Biochemist: The target is a bacterial DUF2441 domain-containing protein, possibly just one domain of it. Its sequence is: MSIVLYSADRRGRYNANALMDFSSMQPPVTDTYAIDSFIGAKFNFKISEHGLRYLFPRRELNGDDLMELIVELVRQMQFPEKPSRYQSIFACKSIEDADSFRKKYREQEGPQPIYEILINEDTNVHHGDMRLLDLNASSDNAAMVFTKAIWYWSGISSMNPFWEYIVPLPIQVGSMVEE

The starting design is a 64-residue minibinder: SELEAFLRALGLSDDEVETTMRYARDGQEEADAAAESGEANPKDQFIIILKGIARAIFLFFLAR

The predicted pose of the binder on its target:
Amino acid sequence: MSIVLYSADRRGRYNANALMDFSSMQPPVTDTYAIDSFIGAKFNFKISEHGLRYLFPRRELNGDDLMELIVELVRQMQFPEKPSRYQSIFACKSIEDADSFRKKYREQEGPQPIYEILINEDTNVHHGDMRLLDLNASSDNAAMVFTKAIWYWSGISSMNPFWEYIVPLPIQVGSMVEE
Amino acid sequence: SELEAFLRALGLSDDEVETTMRYARDGQEEADAAAESGEANPKDQFIIILKGIARAIFLFFLAR
């Protein structure tokens, strides 16, 4: 049975009715052996655009980069069956949720068309509350940050959830449903 | 400590926990220095400490 999710195209990567695959770009090389070992051993050199941007930033890691890394480390330690955010795209259950998501990213204030993402009942997705991934320095300590990552992979809801689907690549893109 | 117990619960060995705690302490020292010089607010200080912990764990995955 086919299932339809909705994803805002923040970076202009989607093509209607086409297959979307992993990024063809190579990671920036600063220590090839260490990078090759990590990427080769864990991801078989298959990284999404999200993964390239957050795993290999060209600057010092900021809080968002660090949170993404911590979330992946927790996945590898305790939830290895879940899809990696570094190998996936992100989608919502409804157009309304995808619209809410795209409005949060002011740095991409141009059009972010919303596309259908077609999956089936066998697709290994994760449905997680992305609110748990917010780093709050005033109320979090190190243990709490890692605990929130565990909660995220466990599917636990925060008090004000913002649910997302992690959908592993490759994916079938459907129609553009909202400009 | 609470962090040590948590790291063991995540599945780190005793040696890995000890190393991670050292990175966390080094991060705390760095954060304190940055705070004293006026270079880091409390959020920046917290990020410095978290970087140390995450770096240690990341290196364990590279070694495995």

What does the site look like?

Structural biologist: It is a largely helical, mostly nonpolar surface that includes the target's Leu66, Leu73, Met77 and Phe146, with loops around Leu61 and Leu135. The binder meets it with its first and third helices. Every structure and binding outcome here is predicted rather than measured.

Biochemist: Take the start as our working design. What does F46N do to binding?

Structural biologist: It greatly weakens predicted binding. The binder's Phe46, on the third helix, rests against the target's Leu135, Ala137, Asp140, Asn141 and Val145. With asparagine, no reliable bound arrangement emerges. A small polar amide probably cannot replace the ring's nonpolar packing.

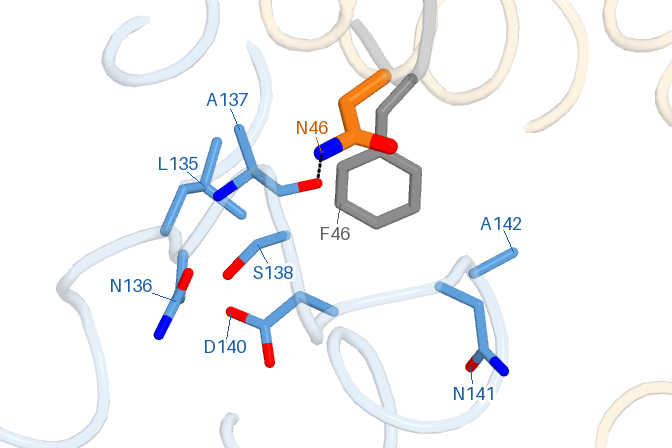
F46N, with the old side chain in gray, the new one in orange, and target residues including Leu135, Asp140 and Asn141 in blue. Dashes in these pictures mark polar contacts in a single prediction; some don't hold up in repeat predictions, and the text doesn't count them.

Biochemist: So if I introduce L10E, does binding go down?

Structural biologist: Yes, it is predicted to drop sharply. Leu10, on the binder's first helix, lies against the target's Met77 and Phe146. The glutamate variant cannot be placed with confidence, plausibly because burying a charge against those greasy side chains is costly.

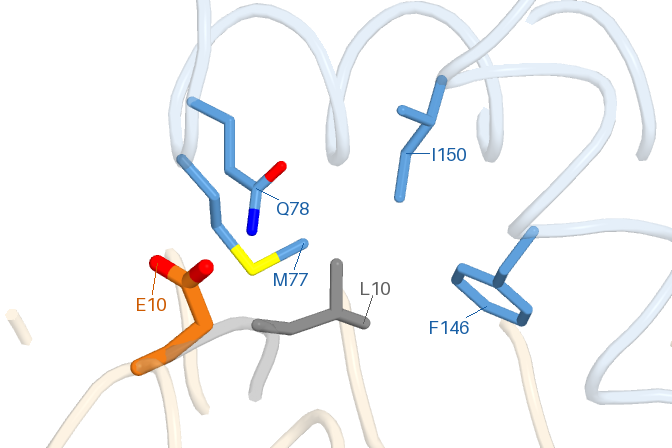
L10E, laid onto the earlier design's pose, with target residues Met77, Gln78, Phe146 and Ile150.

Biochemist: I need a binder at least as good as the working design. Does the F46Y variant clear that bar?

Structural biologist: No, it falls far short in the predictions. Tyrosine keeps the ring that meets the target's Leu135 loop and adds only a hydroxyl, yet the binder's placement becomes uncertain. I infer that this spot tolerates extra length or polarity poorly.

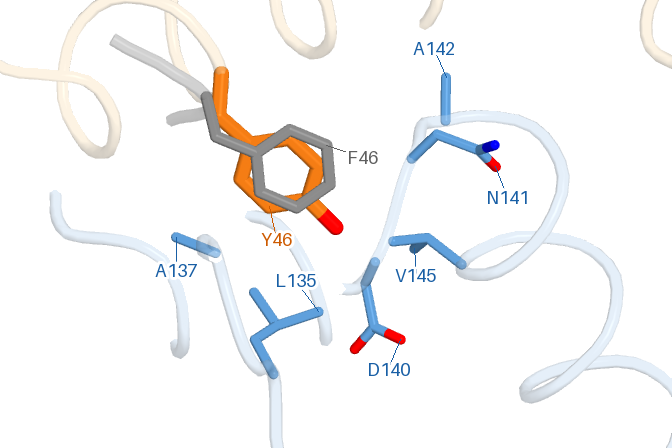
F46Y beside target residues including Leu135, Ala137, Asn141 and Val145.

Biochemist: Is binding better after F6Y, or not?

Structural biologist: It's predicted to be worse. The binder's Phe6, on the first helix, touches the target's Phe146, Thr147 and Ile150. The variant gives no dependable complex to inspect, but a longer, more polar ring may fit that patch less comfortably.

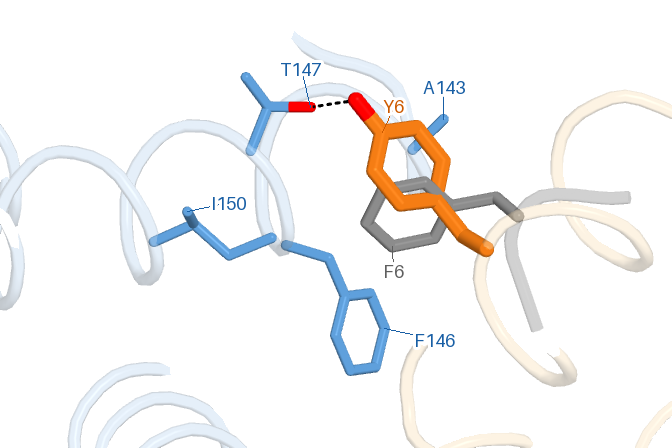
F6Y with target residues Ala143, Phe146, Thr147 and Ile150.

Biochemist: Could L62I cost the binder some of its grip on the target?

Structural biologist: No, the modelled grip stays about as before. Near the end of the binder's third helix, Leu62 contacts the target's Ala34, whereas isoleucine contacts Phe38. One nonpolar contact seems to substitute for another. With no clear gain, the working design keeps leucine.

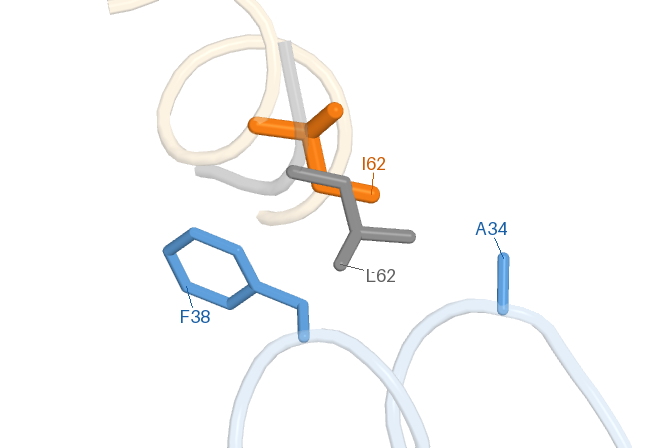
L62I with target residues Ala34 and Phe38.

Biochemist: Does I47Q make this a better binder?

Structural biologist: No, a much worse one, by prediction. Ile47, on the binder's third helix, sits against the target's Gly63. Glycine has no side chain, so a neighbor can approach its backbone closely. Glutamine leaves the complex poorly defined, perhaps because its amide sheds water there without finding a partner.

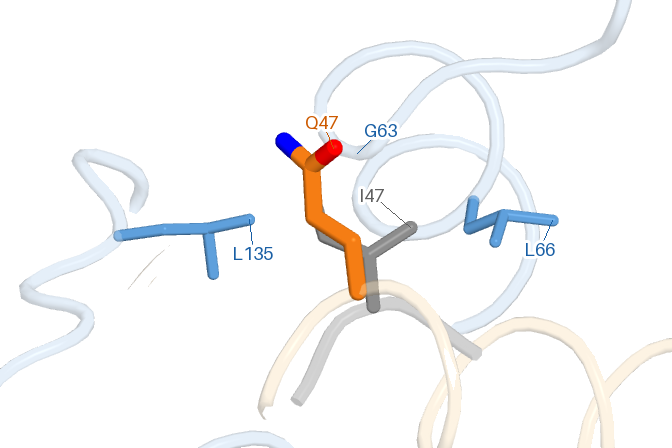
I47Q with target residues Gly63, Leu66 and Leu135.

Biochemist: What does F61K do to binding?

Structural biologist: It weakens computed binding severely. Phe61, late in the binder's third helix, covers the target's Leu73, Gln76 and Met77. No trustworthy placement is found with lysine. A flexible, charged chain is probably a poor substitute for a broad nonpolar face.

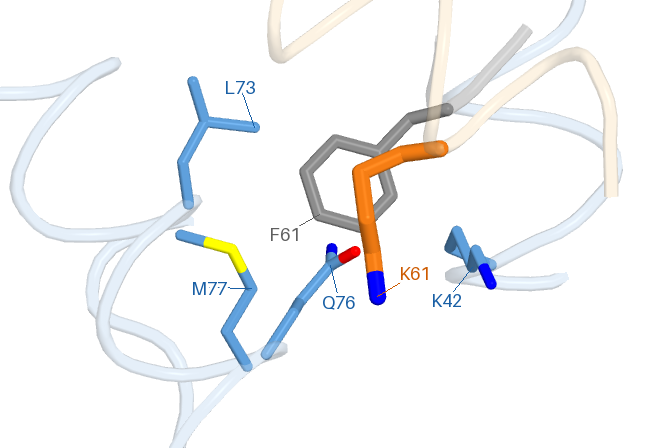
F61K with target residues Lys42, Leu73, Gln76 and Met77.

Biochemist: If I introduce I57F, does binding go down?

Structural biologist: Yes, it is expected to drop. The binder's Ile57, also on the third helix, nestles against the target's Leu73, Met77 and Phe146. Where the variant would sit is unclear. Since phenylalanine is nonpolar too, I suspect its size or shape.

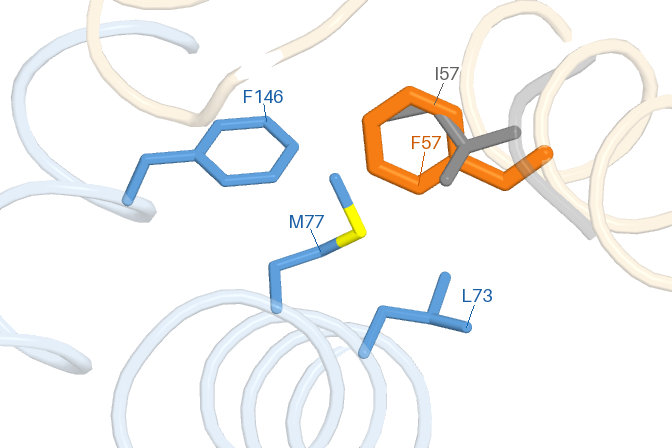
I57F with target residues Leu73, Met77 and Phe146.

Biochemist: Does the F46L variant at least match the working design?

Structural biologist: Yes, and it is predicted to surpass it by far. The binder's Leu46 keeps the contacts with the target's Leu135, Asp140 and Asn141, giving up Ala137 and Val145. Binder Lys43 shifts from target Ala137 to Leu135, and binder Leu3 gains target Ala143. Together with asparagine and tyrosine, this suggests that position 46 suits a nonpolar side chain smaller than an aromatic one. F46L enters the working design.

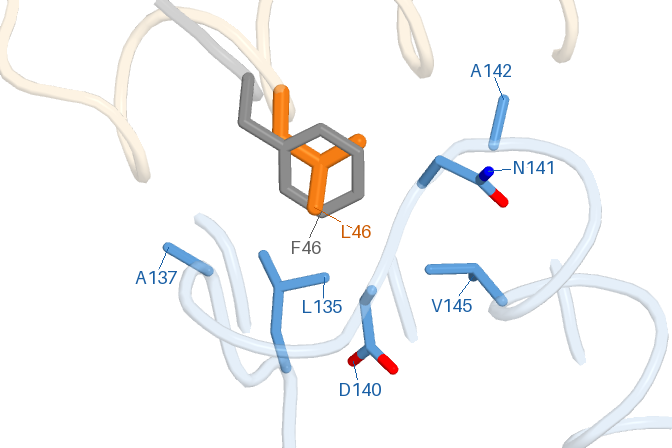
F46L among target residues including Leu135, Asp140, Asn141 and Val145.

Biochemist: With Leu46 in the binder, is binding better after F6Y, or not?

Structural biologist: It's again computed to be worse. Here the binder's Phe6 touches the target's Thr147 and Ile150, while tyrosine touches Ala143 and Thr147 and hydrogen-bonds to the latter. However, the backbone hydrogen bonds from binder Ala9 and Leu10 to target Gln78 disappear, and binder Leu46 leaves target Leu135. The new bond apparently does not repay those losses.

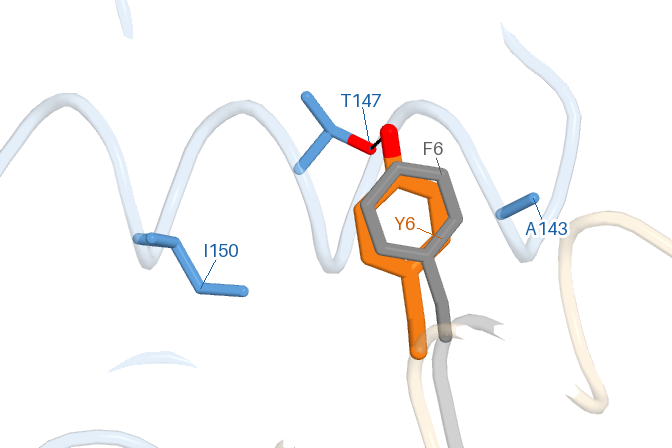
F6Y with target residues Ala143, Thr147 and Ile150.

Biochemist: Could L62F cost the binder some grip?

Structural biologist: Yes, the predicted grip loosens. In the working design, Leu62 meets the target's Ala34, Ser37 and Phe38. Phenylalanine keeps Phe38 but otherwise reaches Leu73 and Gln76, while binder Ile57 loses target Leu73. Given that isoleucine is tolerated, the larger ring may be crowding a neighbor's place.

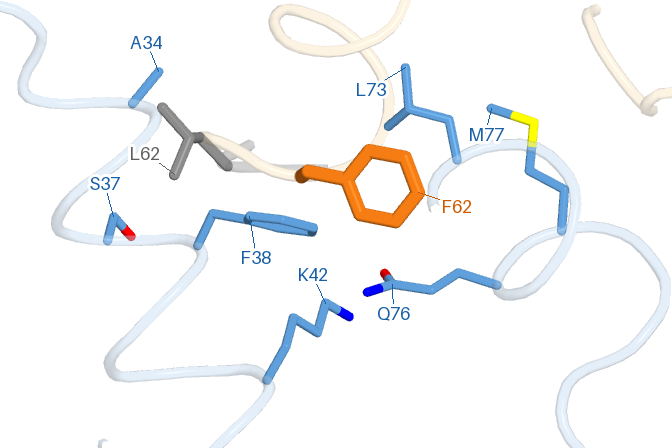
L62F with target residues including Ala34, Phe38, Leu73 and Gln76.

Biochemist: Does F61R make it a better binder?

Structural biologist: No, a worse one in the predictions. Arginine retains the target's Met77 but loses the ring's contacts with Leu73 and Gln76. The binder's Leu62 also trades target Ala34 and Ser37 for Leu73. As with lysine, a positively charged chain seems ill suited to covering this patch.

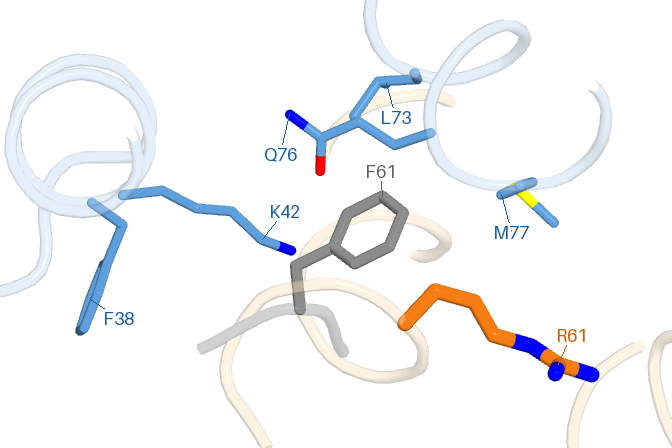
F61R with target residues including Phe38, Leu73, Gln76 and Met77.

Biochemist: What does K43F do to binding?

Structural biologist: It weakens modelled binding greatly. Lys43, early in the binder's third helix, leans on the target's Leu135, and phenylalanine touches both Leu135 and Ala137. Some contacts appear elsewhere, but binder Leu46 and Ile47 both lose Leu135, and binder Lys51 loses its hydrogen bond to the backbone of target Leu61. The ring may displace better interactions, although these mixed changes don't fully explain so large a drop.

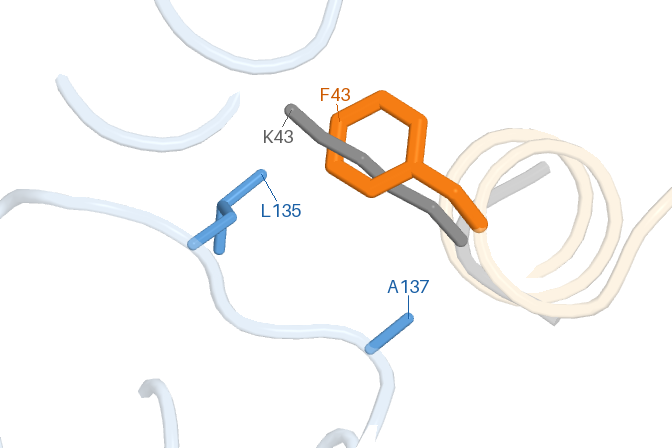
K43F with target residues Leu135 and Ala137.

Biochemist: So if I introduce F58L, does binding go down?

Structural biologist: No, predicted binding goes up. Phe58, on the binder's third helix, contacts the target's Ala34, Ile35 and Phe38. Leucine keeps Ile35 and Phe38, and binder Leu50 gains target Leu135. The smaller side chain may let the helix settle better. F58L joins F46L in the working design.

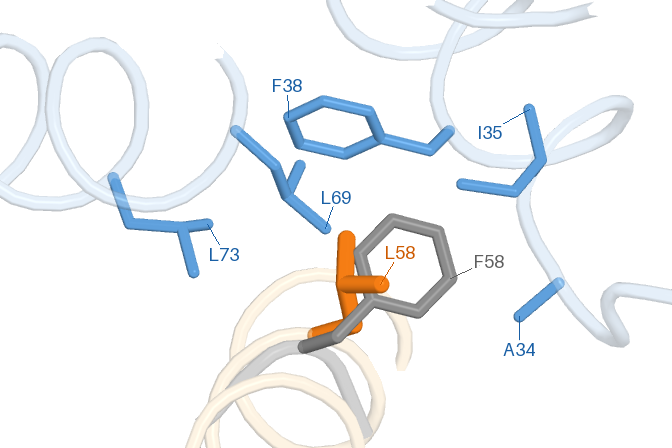
F58L with target residues including Ala34, Ile35 and Phe38.

Biochemist: I need something at least as good as that. Does the K51A variant clear the bar?

Structural biologist: No, it is predicted to fall short. Lys51, on the binder's third helix, forms a salt bridge with the target's Glu60, hydrogen-bonds to the Leu61 backbone, and lies along Leu61 and Leu66. Alanine retains only Leu66. Lysine likely contributes through both its charged tip and its hydrocarbon stem, and it stays.

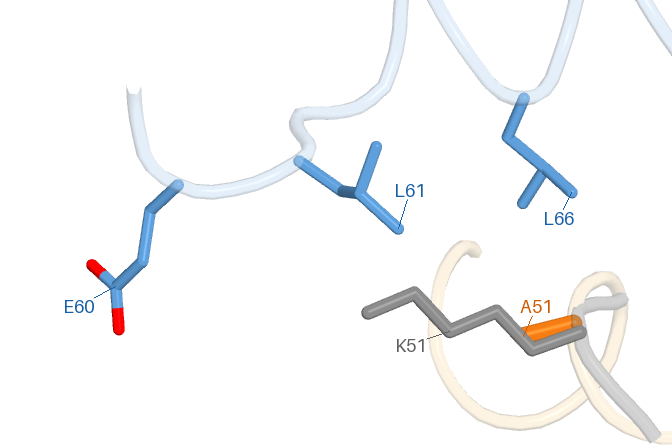
K51A with target residues Glu60, Leu61 and Leu66.

Biochemist: Is binding better after F6V, or not?

Structural biologist: Far better, according to the prediction. The binder's Phe6 touches the target's Phe146, Thr147 and Ile150, and valine touches only Phe146. Yet binder Leu10 gains target Val74, and Leu12, in a binder loop, gains target Met77. Removing bulk may let the first helix seat more snugly, which would also fit tyrosine's poorer showing. F6V is carried forward.

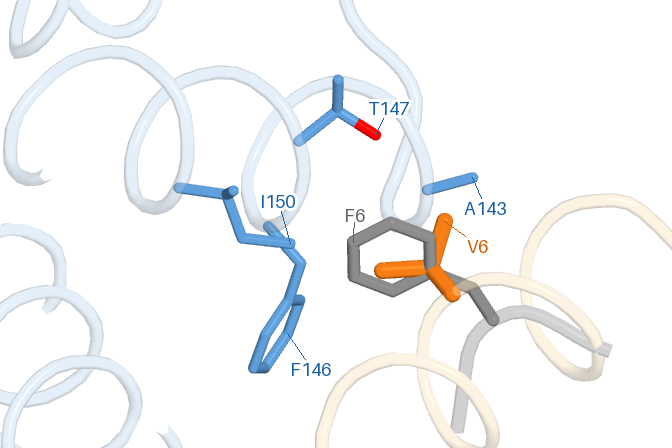
F6V with target residues Ala143, Phe146, Thr147 and Ile150.

Biochemist: Which design comes out best overall?

Structural biologist: The one combining F6V, F46L and F58L. It is predicted to bind far better than the start, with a confidently modelled interface. Its sequence is: SELEAVLRALGLSDDEVETTMRYARDGQEEADAAAESGEANPKDQLIIILKGIARAILLFFLAR

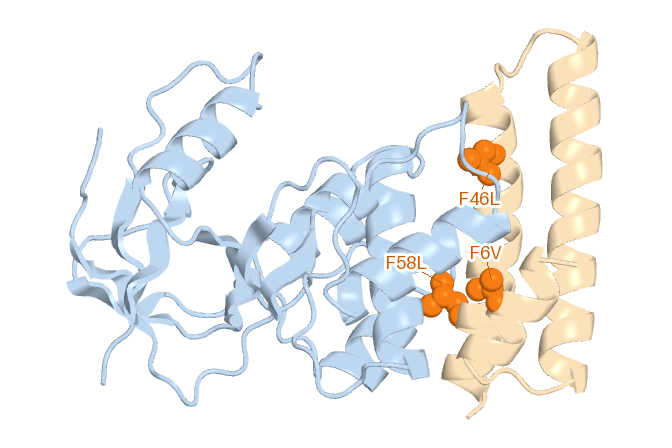
The final complex, with the target in pale blue, the binder in pale orange, and the side chains changed by F6V, F46L and F58L as orange spheres.

Biochemist: So what does this target want from a binder?

Structural biologist: The predictions favor a nonpolar face with carefully sized side chains. The binder's Leu10, Ile57 and Phe61 gather around the target's Met77, while binder Ile47 and Leu50 meet target Leu66. Valine at binder position 6 and leucine at 46 and 58 are preferred to phenylalanine, even though each touches less of the target when introduced. Position 61 favors its aromatic ring over lysine or arginine, and position 62 accepts leucine or isoleucine. Lysine is favored at 51, where it reaches the backbone of the target's Leu61, and over phenylalanine at 43.

They disfavor charge at binder positions 10 and 61, polar amides at 46 and 47, tyrosine at 6 and 46, and added aromatic bulk at 43, 57 and 62. Above all, they appear to favor side chains that fit their own patch while leaving their neighbors room to reach the target.